# Minibinder mutations at the interface with a peptidase C39 domain-containing protein

The target was a bacterial peptidase C39 domain-containing protein.

Target sequence: MAEEGCAVSSAAMVLAFYGLQVDPGQLNRFLTNHDGYTPEGWLRWEKAADFIPGRAKHVYEDLPSFFLIDTNLLRGNPLIIRLRLPGGVTHFVVIVGKRGFHYLIQDPGSGGKQGVYPLDELTSKIEALRYYEKIGGPAGPK

Starting minibinder sequence: NNDEYERDMKRYIENDYQFWKYKAEKSGSFEYTIEKIEDHLKLVEDKDVIKADEIVLDRLKKYV

Co-folded model of the target and the binder:
């Protein structure tokens, strides 16, 4: 697999939780061929769900709500967060769990630590959420 | 330890209060926002999350 941007690799990781194995290279090629990137090279997050059509829709959330994170984790719905590395570098990782008030992440990108580990090792601040919701499933808790 | 727990709880409460206050202001309805949180809390089992969000609800209810 060619090294993908952290955004594309994070999207592939999350989409796999919807029961479809998603290769980041395959997702990147799909996005390239289906207007999945802005002219500036930014991922169009909603277009990644088109790789698994009819199964998920993207939710943009620019506020880092712990309530939304916890709600998604309870539903088995890992999420992507945007954070800032030293030097102001934008980075995306996947929240996959929590321990107490502290989140556990998987970093899909090159240069990231392997495995599942505490978000606090990278940052104390989440900038934004990027997550998907299942189409045709329960719209909320019932 | 207890100092870390209290700091973490305070940070959680403040973060979620600001989020929900913003959502209520944008929608124009604190009552609707409170209802959404209350409905969701019926499904939450984590006692620390429940405690935090009950405090958030108390703060939001001052606007109605």
């Amino acid at each position: 697999m060619a090294e993908e941007g952290c955004a594309v690799s994070s999207a592939a990781m999350v989409l796999a939780f919807y029961g479809l194995q998603v290769d980041p290279g395959q997702l990147n090629r799909f996005l390239t061929n289906h207007d999945g990137y802005t002219p500036e090279g930014w991922l169009r997050w909603e277009k990644a769900a088109d790789f698994i059509p009819g199964r998920a829709k993207h939710v943009y959330e620019d506020l880092p709500s712990f309530f939304l994170i916890d709600t998604n984790l309870l539903r088995g719905n890992p999420l992507i967060i945007r954070l800032r590395l030293p030097g102001g570098v934008t980075h995306f990782v996947v929240i996959v769990g929590k321990r107490g008030f502290h989140y556990l992440i998987q970093d899909p990108g090159s240069g990231g630590k392997q495995g599942v580990y505490p978000l606090d090792e990278l940052t104390s601040k989440i900038e934004a959420l990027r997550y998907y919701e299942k189409i045709g499933g329960p719209a909320g808790p019932k | 330890n207890n100092d870390e727990y209290e700091r973490d709880m305070k940070r959680y409460i403040e973060n979620d209060y600001q989020f929900w206050k913003y959502k209520a202001e944008k929608s124009g309805s604190f009552e609707y926002t409170i209802e959404k949180i209350e409905d969701h809390l019926k499904l939450v089992e984590d006692k620390d999350v429940i405690k935090a969000d009950e405090i958030v609800l108390d703060r939001l209810k001052k606007y109605v």

All structures and binding outcomes described here were computed predictions, and none was measured.

## The target helix bearing Phe66 and Phe67

With D16F, the binder was predicted to bind the target less readily. Asp16, in binder helix 1, had hydrogen-bonded to the backbone of target Phe66 and Phe67. These residues begin a helix, where exposed backbone amides suit a carboxylate. Phenylalanine cannot replace those bonds, which may explain why the variant could not be placed reliably. The starting sequence remained the working design.

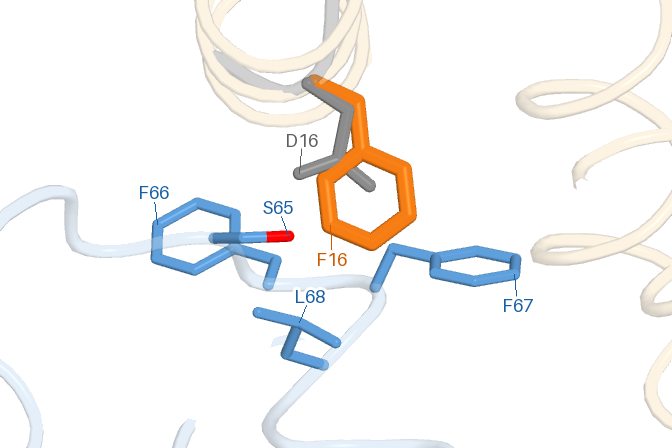
D16F overlaid on the earlier pose near target Phe66 and Phe67, with the old side chain gray, the new one orange and target residues blue. Here and below, any dashes link polar atoms that lie close in one sampled model; the text counts only contacts that most of the models share.

H40L was examined next, and predicted binding was diminished. In binder helix 2, His40 had rested against target Phe67 and Thr71 and hydrogen-bonded to the threonine. Leucine offers neither a flat ring nor a polar group, and either loss could have mattered. The modelled binding mode was uncertain, and His40 was retained.

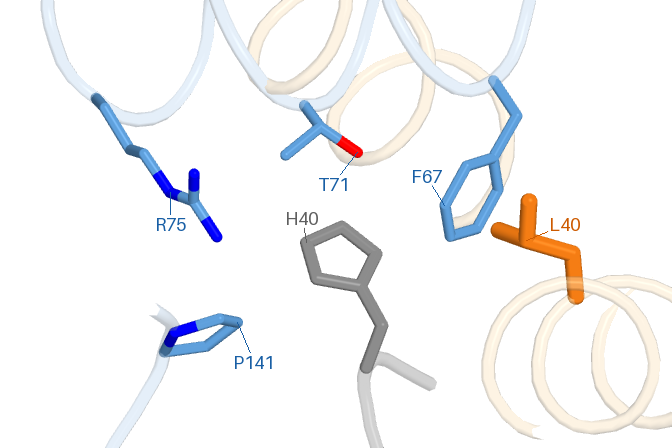
H40L superimposed on the earlier pose, with target Phe67, Thr71, Arg75 and Pro141.

The variant combining D16P and F19L was expected to lose affinity. Binder Phe19 had lain across target Glu61, Leu63, Ser65 and Leu68, a surface that leucine would probably cover less fully. Proline removed the Asp16 carboxylate and may also have distorted helix 1. No dependable arrangement emerged, the effects could not be separated, and neither mutation was kept.

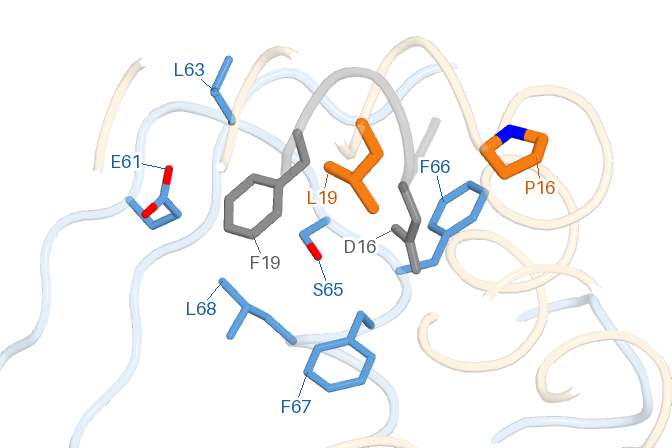
D16P and F19L laid onto the earlier pose, with target Glu61, Leu63 and Ser65 through Leu68.

Under Y5H and D16L, the predicted interface became weaker. Binder Tyr5 had touched target Phe101, and histidine offered a smaller, more polar ring. Leucine resembles aspartate in shape but cannot hydrogen-bond through its side chain. Either change could have contributed, and with the binder's position unresolved, both were set aside.

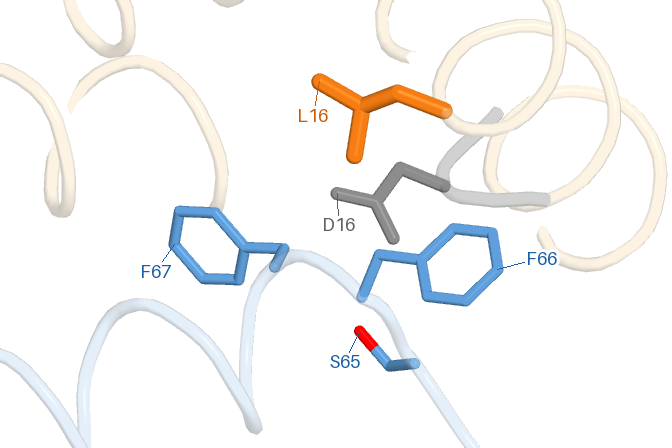
D16L beside target Ser65, Phe66 and Phe67.

Carrying D16W, the binder was predicted to engage the target less readily. Tryptophan might seem a match for target Phe66 and Phe67, yet it gave no trustworthy complex and was dropped. All the replacements of binder Asp16 were consistent with a site that needed a small hydrogen-bond acceptor more than added hydrophobic surface.

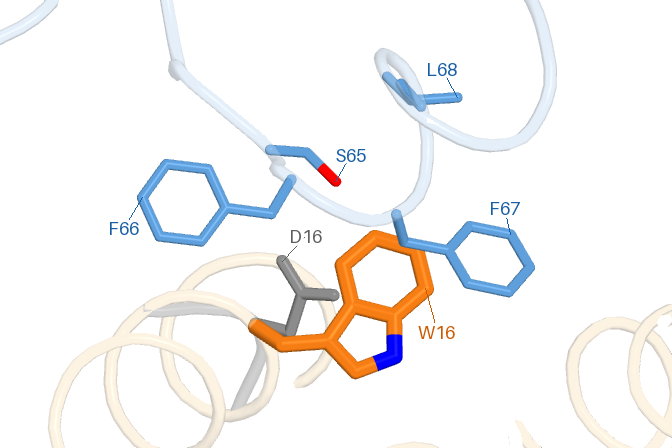
D16W overlaid on the earlier pose, with target Ser65 through Leu68.

D8L and H40I were examined together, and computed binding was diminished. Binder Asp8 had contacted target Phe101 and hydrogen-bonded to target His102, while binder His40 had bonded to target Thr71. Aliphatic side chains could supply neither bond, a plausible cost that could not be assigned to one position. The docking was uncertain, and the pair was discarded.

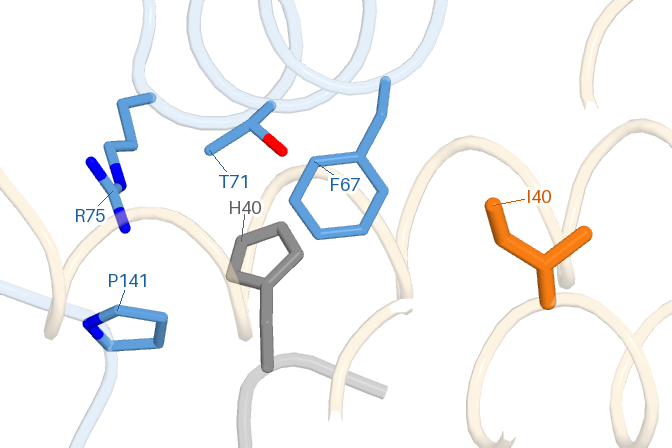
H40I placed on the earlier pose, with target Phe67, Thr71, Arg75 and Pro141.

## The target's Phe101 loop and the adjoining surface

The M9R variant was predicted to lose affinity. Met9, in binder helix 1, had leaned against target Phe101. Methionine is flexible and nonpolar and fits well against aromatic rings, whereas arginine brings a charge that may have been costly to shield from water. The complex was too uncertain to confirm this, and Met9 stayed.

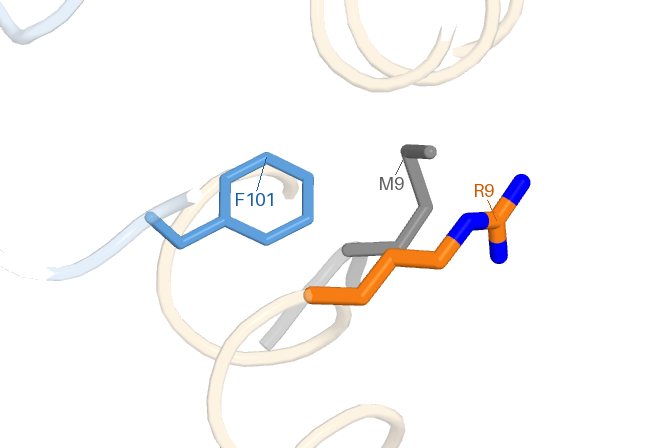
M9R next to target Phe101.

Under N15R and F19V, the modelled interface became weaker. Binder Asn15 had hydrogen-bonded to the backbone of target Pro64 and touched target Phe66. Arginine may have been too long for that role, while valine has less reach than binder Phe19 and is less suited to a helix. The variant lacked a well-defined placement, and neither mutation was adopted.

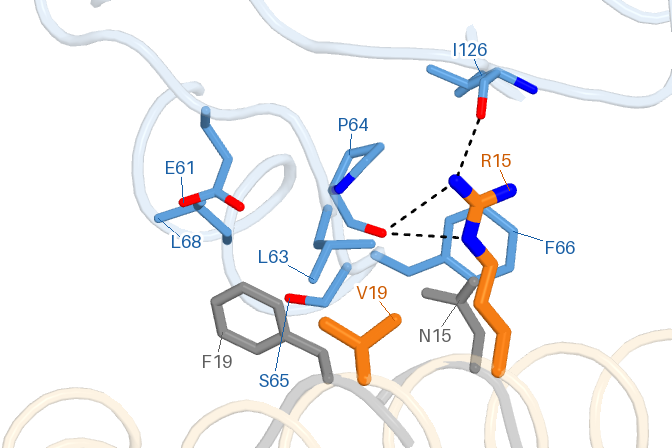
N15R and F19V, with target Leu63, Pro64, Ser65, Phe66 and Leu68.

With W20D, the binder was expected to bind less readily. Trp20, in binder helix 1, had covered part of target Phe67. Aspartate replaced a broad ring with a small charged group, probably a poor neighbour for that hydrophobic side chain. No reliable bound structure was obtained, and the working design was unchanged.

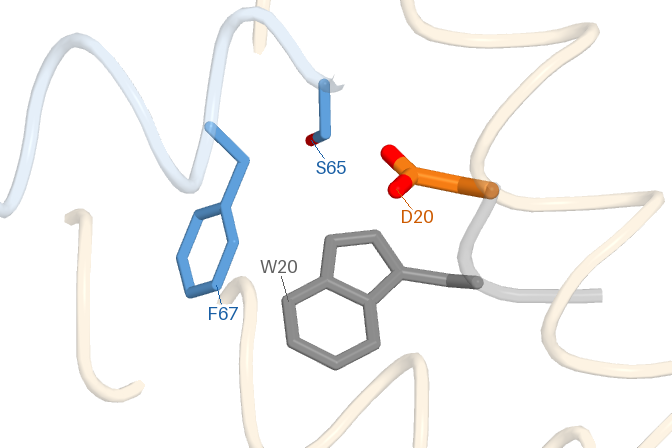
W20D near target Ser65 and Phe67.

D8E and D48W were examined together, and predicted binding was greatly enhanced. Binder Glu8 and Trp48 both contacted target Phe101, as the aspartates had, although an indole on helix 3 was plausibly a better partner for that ring. The hydrogen bond to target His102 passed from binder position 8 to Glu4.

Farther away, binder Asp16 and Trp20 gained contact with target Ser65 and Leu68, respectively. Binder Tyr12 lost its interactions with target Asp70, and Asp16 no longer pressed against target Phe67. Neither mutation could be credited alone, and both entered the working design.

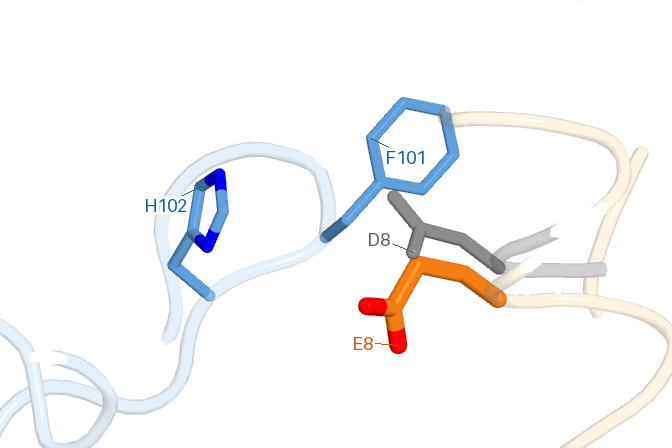
D8E with target Phe101 and His102.

The D53M variant was predicted to gain affinity. Asp53, in binder helix 3, had only grazed target Phe67 in the working design, whereas methionine settled against the ring. Binder Tyr12 also recovered its contact and hydrogen bond with target Asp70 and bonded to the backbone of target Phe66. Exchanging a charge for nonpolar surface beside Phe67 was the likely benefit, and D53M was carried forward.

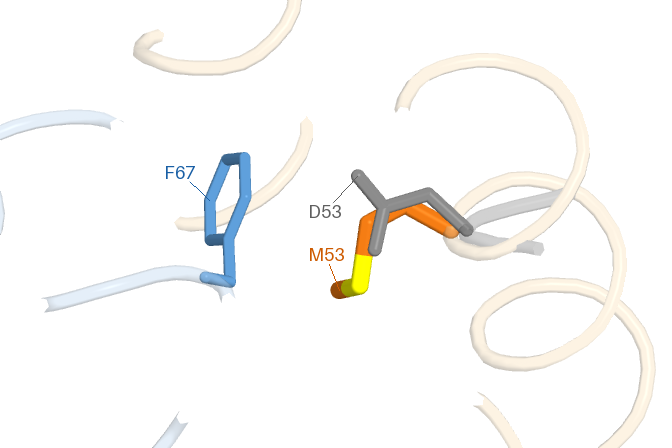
D53M beside target Phe67.

Under E8D, the predicted interface became neither stronger nor weaker. The restored binder aspartate still touched target Phe101 and regained its bond to target His102. Binder Met9 and Tyr12 also met Phe101, while binder Trp20 lost a hydrogen bond to target Ser65. Glutamate thus appeared dispensable once Trp48 and Met53 were present, although the working design kept it.

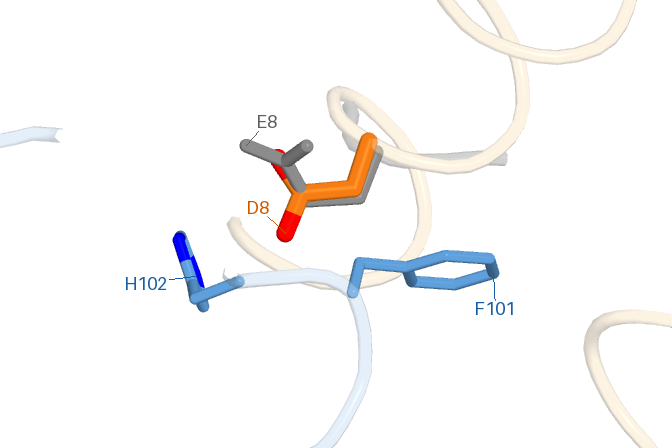
E8D with target Phe101 and His102.

## The interface rim and the target strand around Leu63

Carrying K36R, the binder was predicted to bind about as before. At this site in binder helix 2, neither lysine nor arginine made lasting contact with the target. The exchange preserved the positive charge and apparently had little to act on, so Lys36 remained.

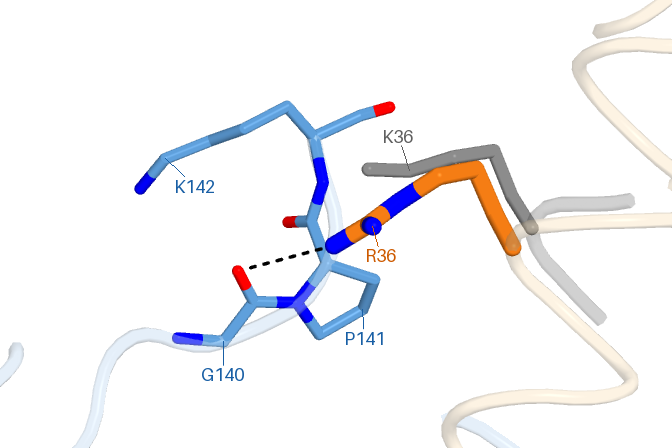
K36R with target Gly140, Pro141 and Lys142.

F19H and W48S were examined together, and computed binding was essentially unaffected. Binder His19 kept contact with target Leu63 and Ser65, gave up Tyr60, Pro64 and Leu68, and added contact with Glu61 and a hydrogen bond to the Leu63 backbone. Binder Ser48 still touched target Phe101, and binder Met9 and Val44 reached target Phe101 and Leu74, respectively. These gains may have offset the lost aromatic surface. Tryptophan was not essential in this combination, but the pair was not adopted.

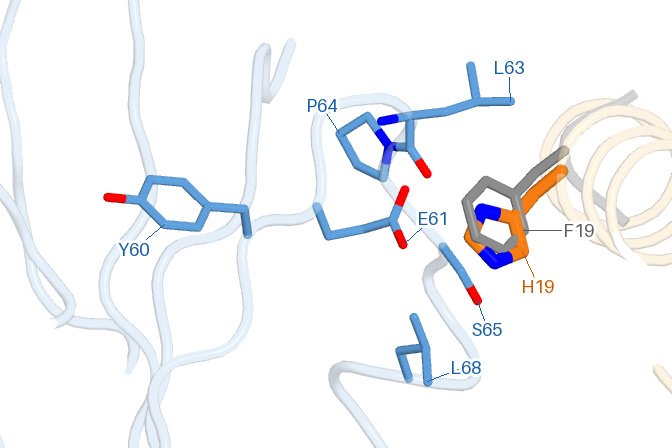
F19H among target Tyr60, Glu61, Leu63, Pro64, Ser65 and Leu68.

The variant with E8R and K36L was expected to keep roughly the affinity of the working design. Binder Arg8 stayed against target Phe101, took over the bond to target His102 from binder Glu4, and formed a salt bridge with target Asp120. Binder Leu36 met target Pro141, and binder His40 bonded to the backbone of target Ala139. However, Glu4 now lay near the similarly charged Asp120, which may have cancelled the gains. Neither mutation was retained.

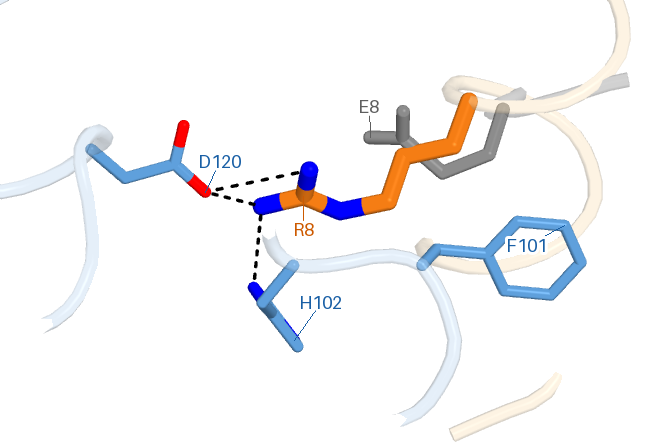
E8R with target Phe101, His102 and Asp120.

Under K23D and I37W, the predicted interface became much weaker. Binder Lys23 had formed a salt bridge with target Asp62, and binder Ile37 had rested on target Phe67. Neither replacement held a consistent contact. The binder moved, separating its Tyr5 from target Phe101 and its Arg11 from target Phe66, and breaking the bond from its Tyr12 to the Phe66 backbone. Charge reversal near an acidic residue, excess bulk near Phe67, or both could have been responsible. The pair was rejected.

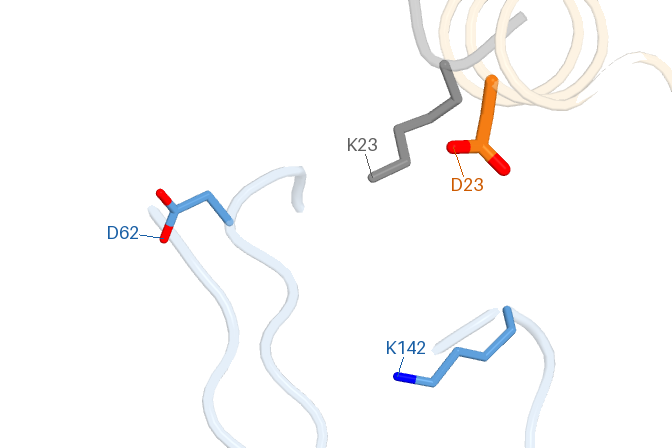
K23D with target Asp62 and Lys142.

With L43K, the binder was predicted to bind much as before. Leu43, in binder helix 2, had only brushed target Leu74 and Arg75, and lysine remained marginally in reach of Leu74. Binder Arg11 lost contact with target Phe66 at no evident cost. The site seemed peripheral enough to tolerate a charge, and Leu43 was left in place.

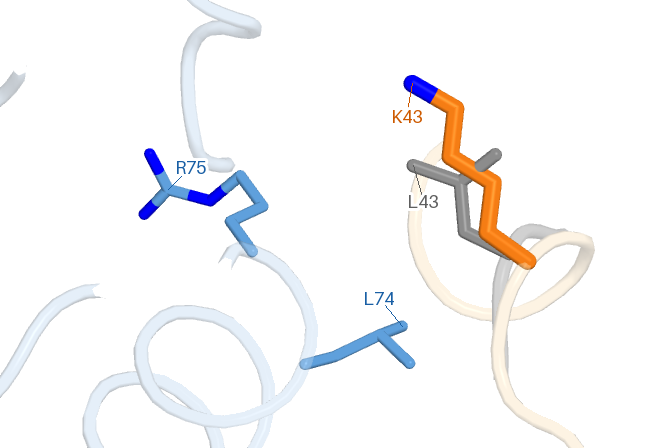
L43K near target Leu74 and Arg75.

W20Y was examined, and modelled binding was largely unaffected. Binder Tyr20 preserved the contact with target Phe67 but lacked tryptophan's hydrogen bond to target Ser65 and its contact with target Leu68. Together with W20D, tested in the starting background, this suggested that an aromatic ring against Phe67 was the main requirement. The working design kept Trp20.

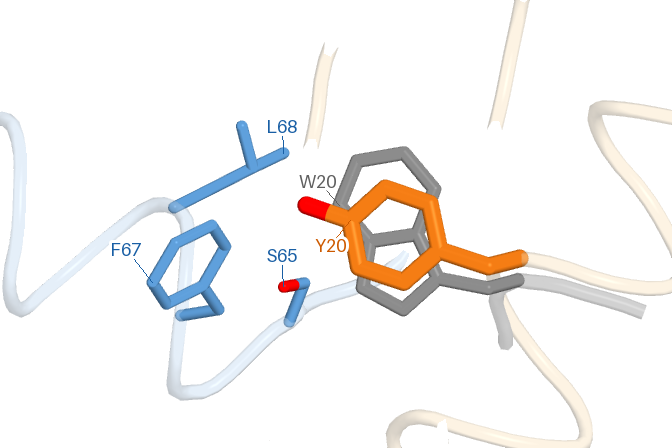
W20Y with target Ser65, Phe67 and Leu68.

The Y22I variant was predicted to lose affinity. Tyr22, in binder helix 1, had lain against target Leu63, which the shorter isoleucine scarcely reached. Binder Trp20 also lost its hydrogen bond to target Ser65, and a new bond from binder His40 to target Arg75 apparently did not compensate. Reach seemed to matter as well as hydrophobicity, and Tyr22 was retained.

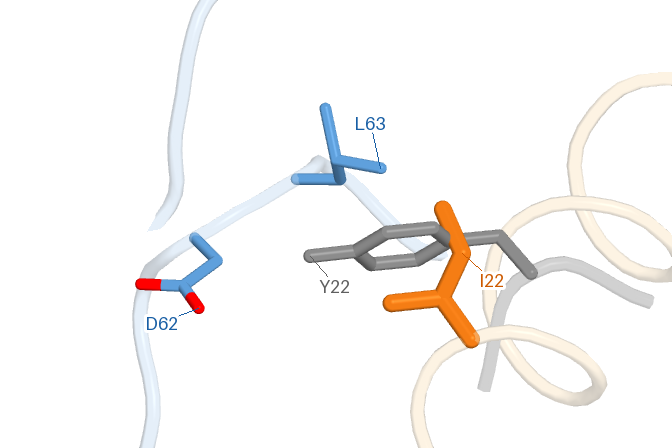
Y22I beside target Asp62 and Leu63.

## The interface as a whole

The best design in the series carried D8E, D48W and D53M. It was predicted to bind far better than the starting design, and its interface was modelled with confidence.

Final sequence: NNDEYEREMKRYIENDYQFWKYKAEKSGSFEYTIEKIEDHLKLVEDKWVIKAMEIVLDRLKKYV

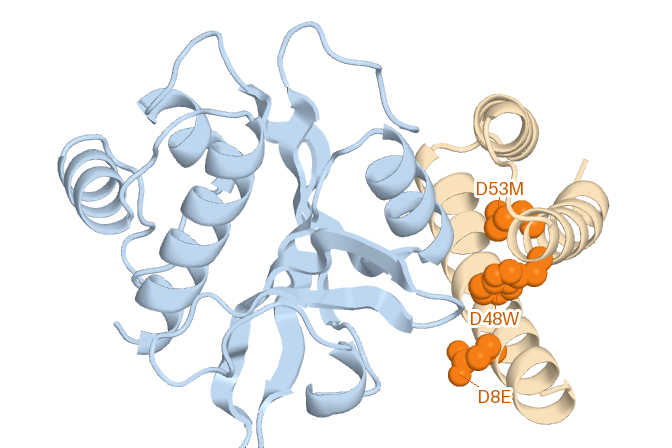
The whole final complex, with the target pale blue, the binder pale orange and the side chains that differ from the start as orange spheres.

The predictions favored a binder that surrounded target Phe67 with nonpolar and aromatic surface. Binder Trp20, Ile37, His40, Leu41 and Met53 supplied it, with tyrosine an acceptable alternative at position 20 and methionine preferred to aspartate at 53. Within this patch, they favored a small acceptor, binder Asp16, for the backbone of target Phe66 and Phe67. Binder Tyr12 bonded to the same backbone and to target Asp70.

On one flank, the favored arrangement placed rings at binder positions 19 and 22 against target Leu63, with a positive Lys23 opposite target Asp62. On the other, binder Glu4, Tyr5, Glu8 and Trp48 gathered around target Phe101. The largest predicted gain came from mutations on that side, although positions 8 and 48 later tolerated other residues. Rim positions 36 and 43 offered little benefit.

The predictions argued against hydrophobic replacements for binder Asp16 or His40, arginine at position 9, aspartate at 20 and a shorter branched side chain at 22. They argued most strongly against combining an acid at position 23 with a bulky ring at 37.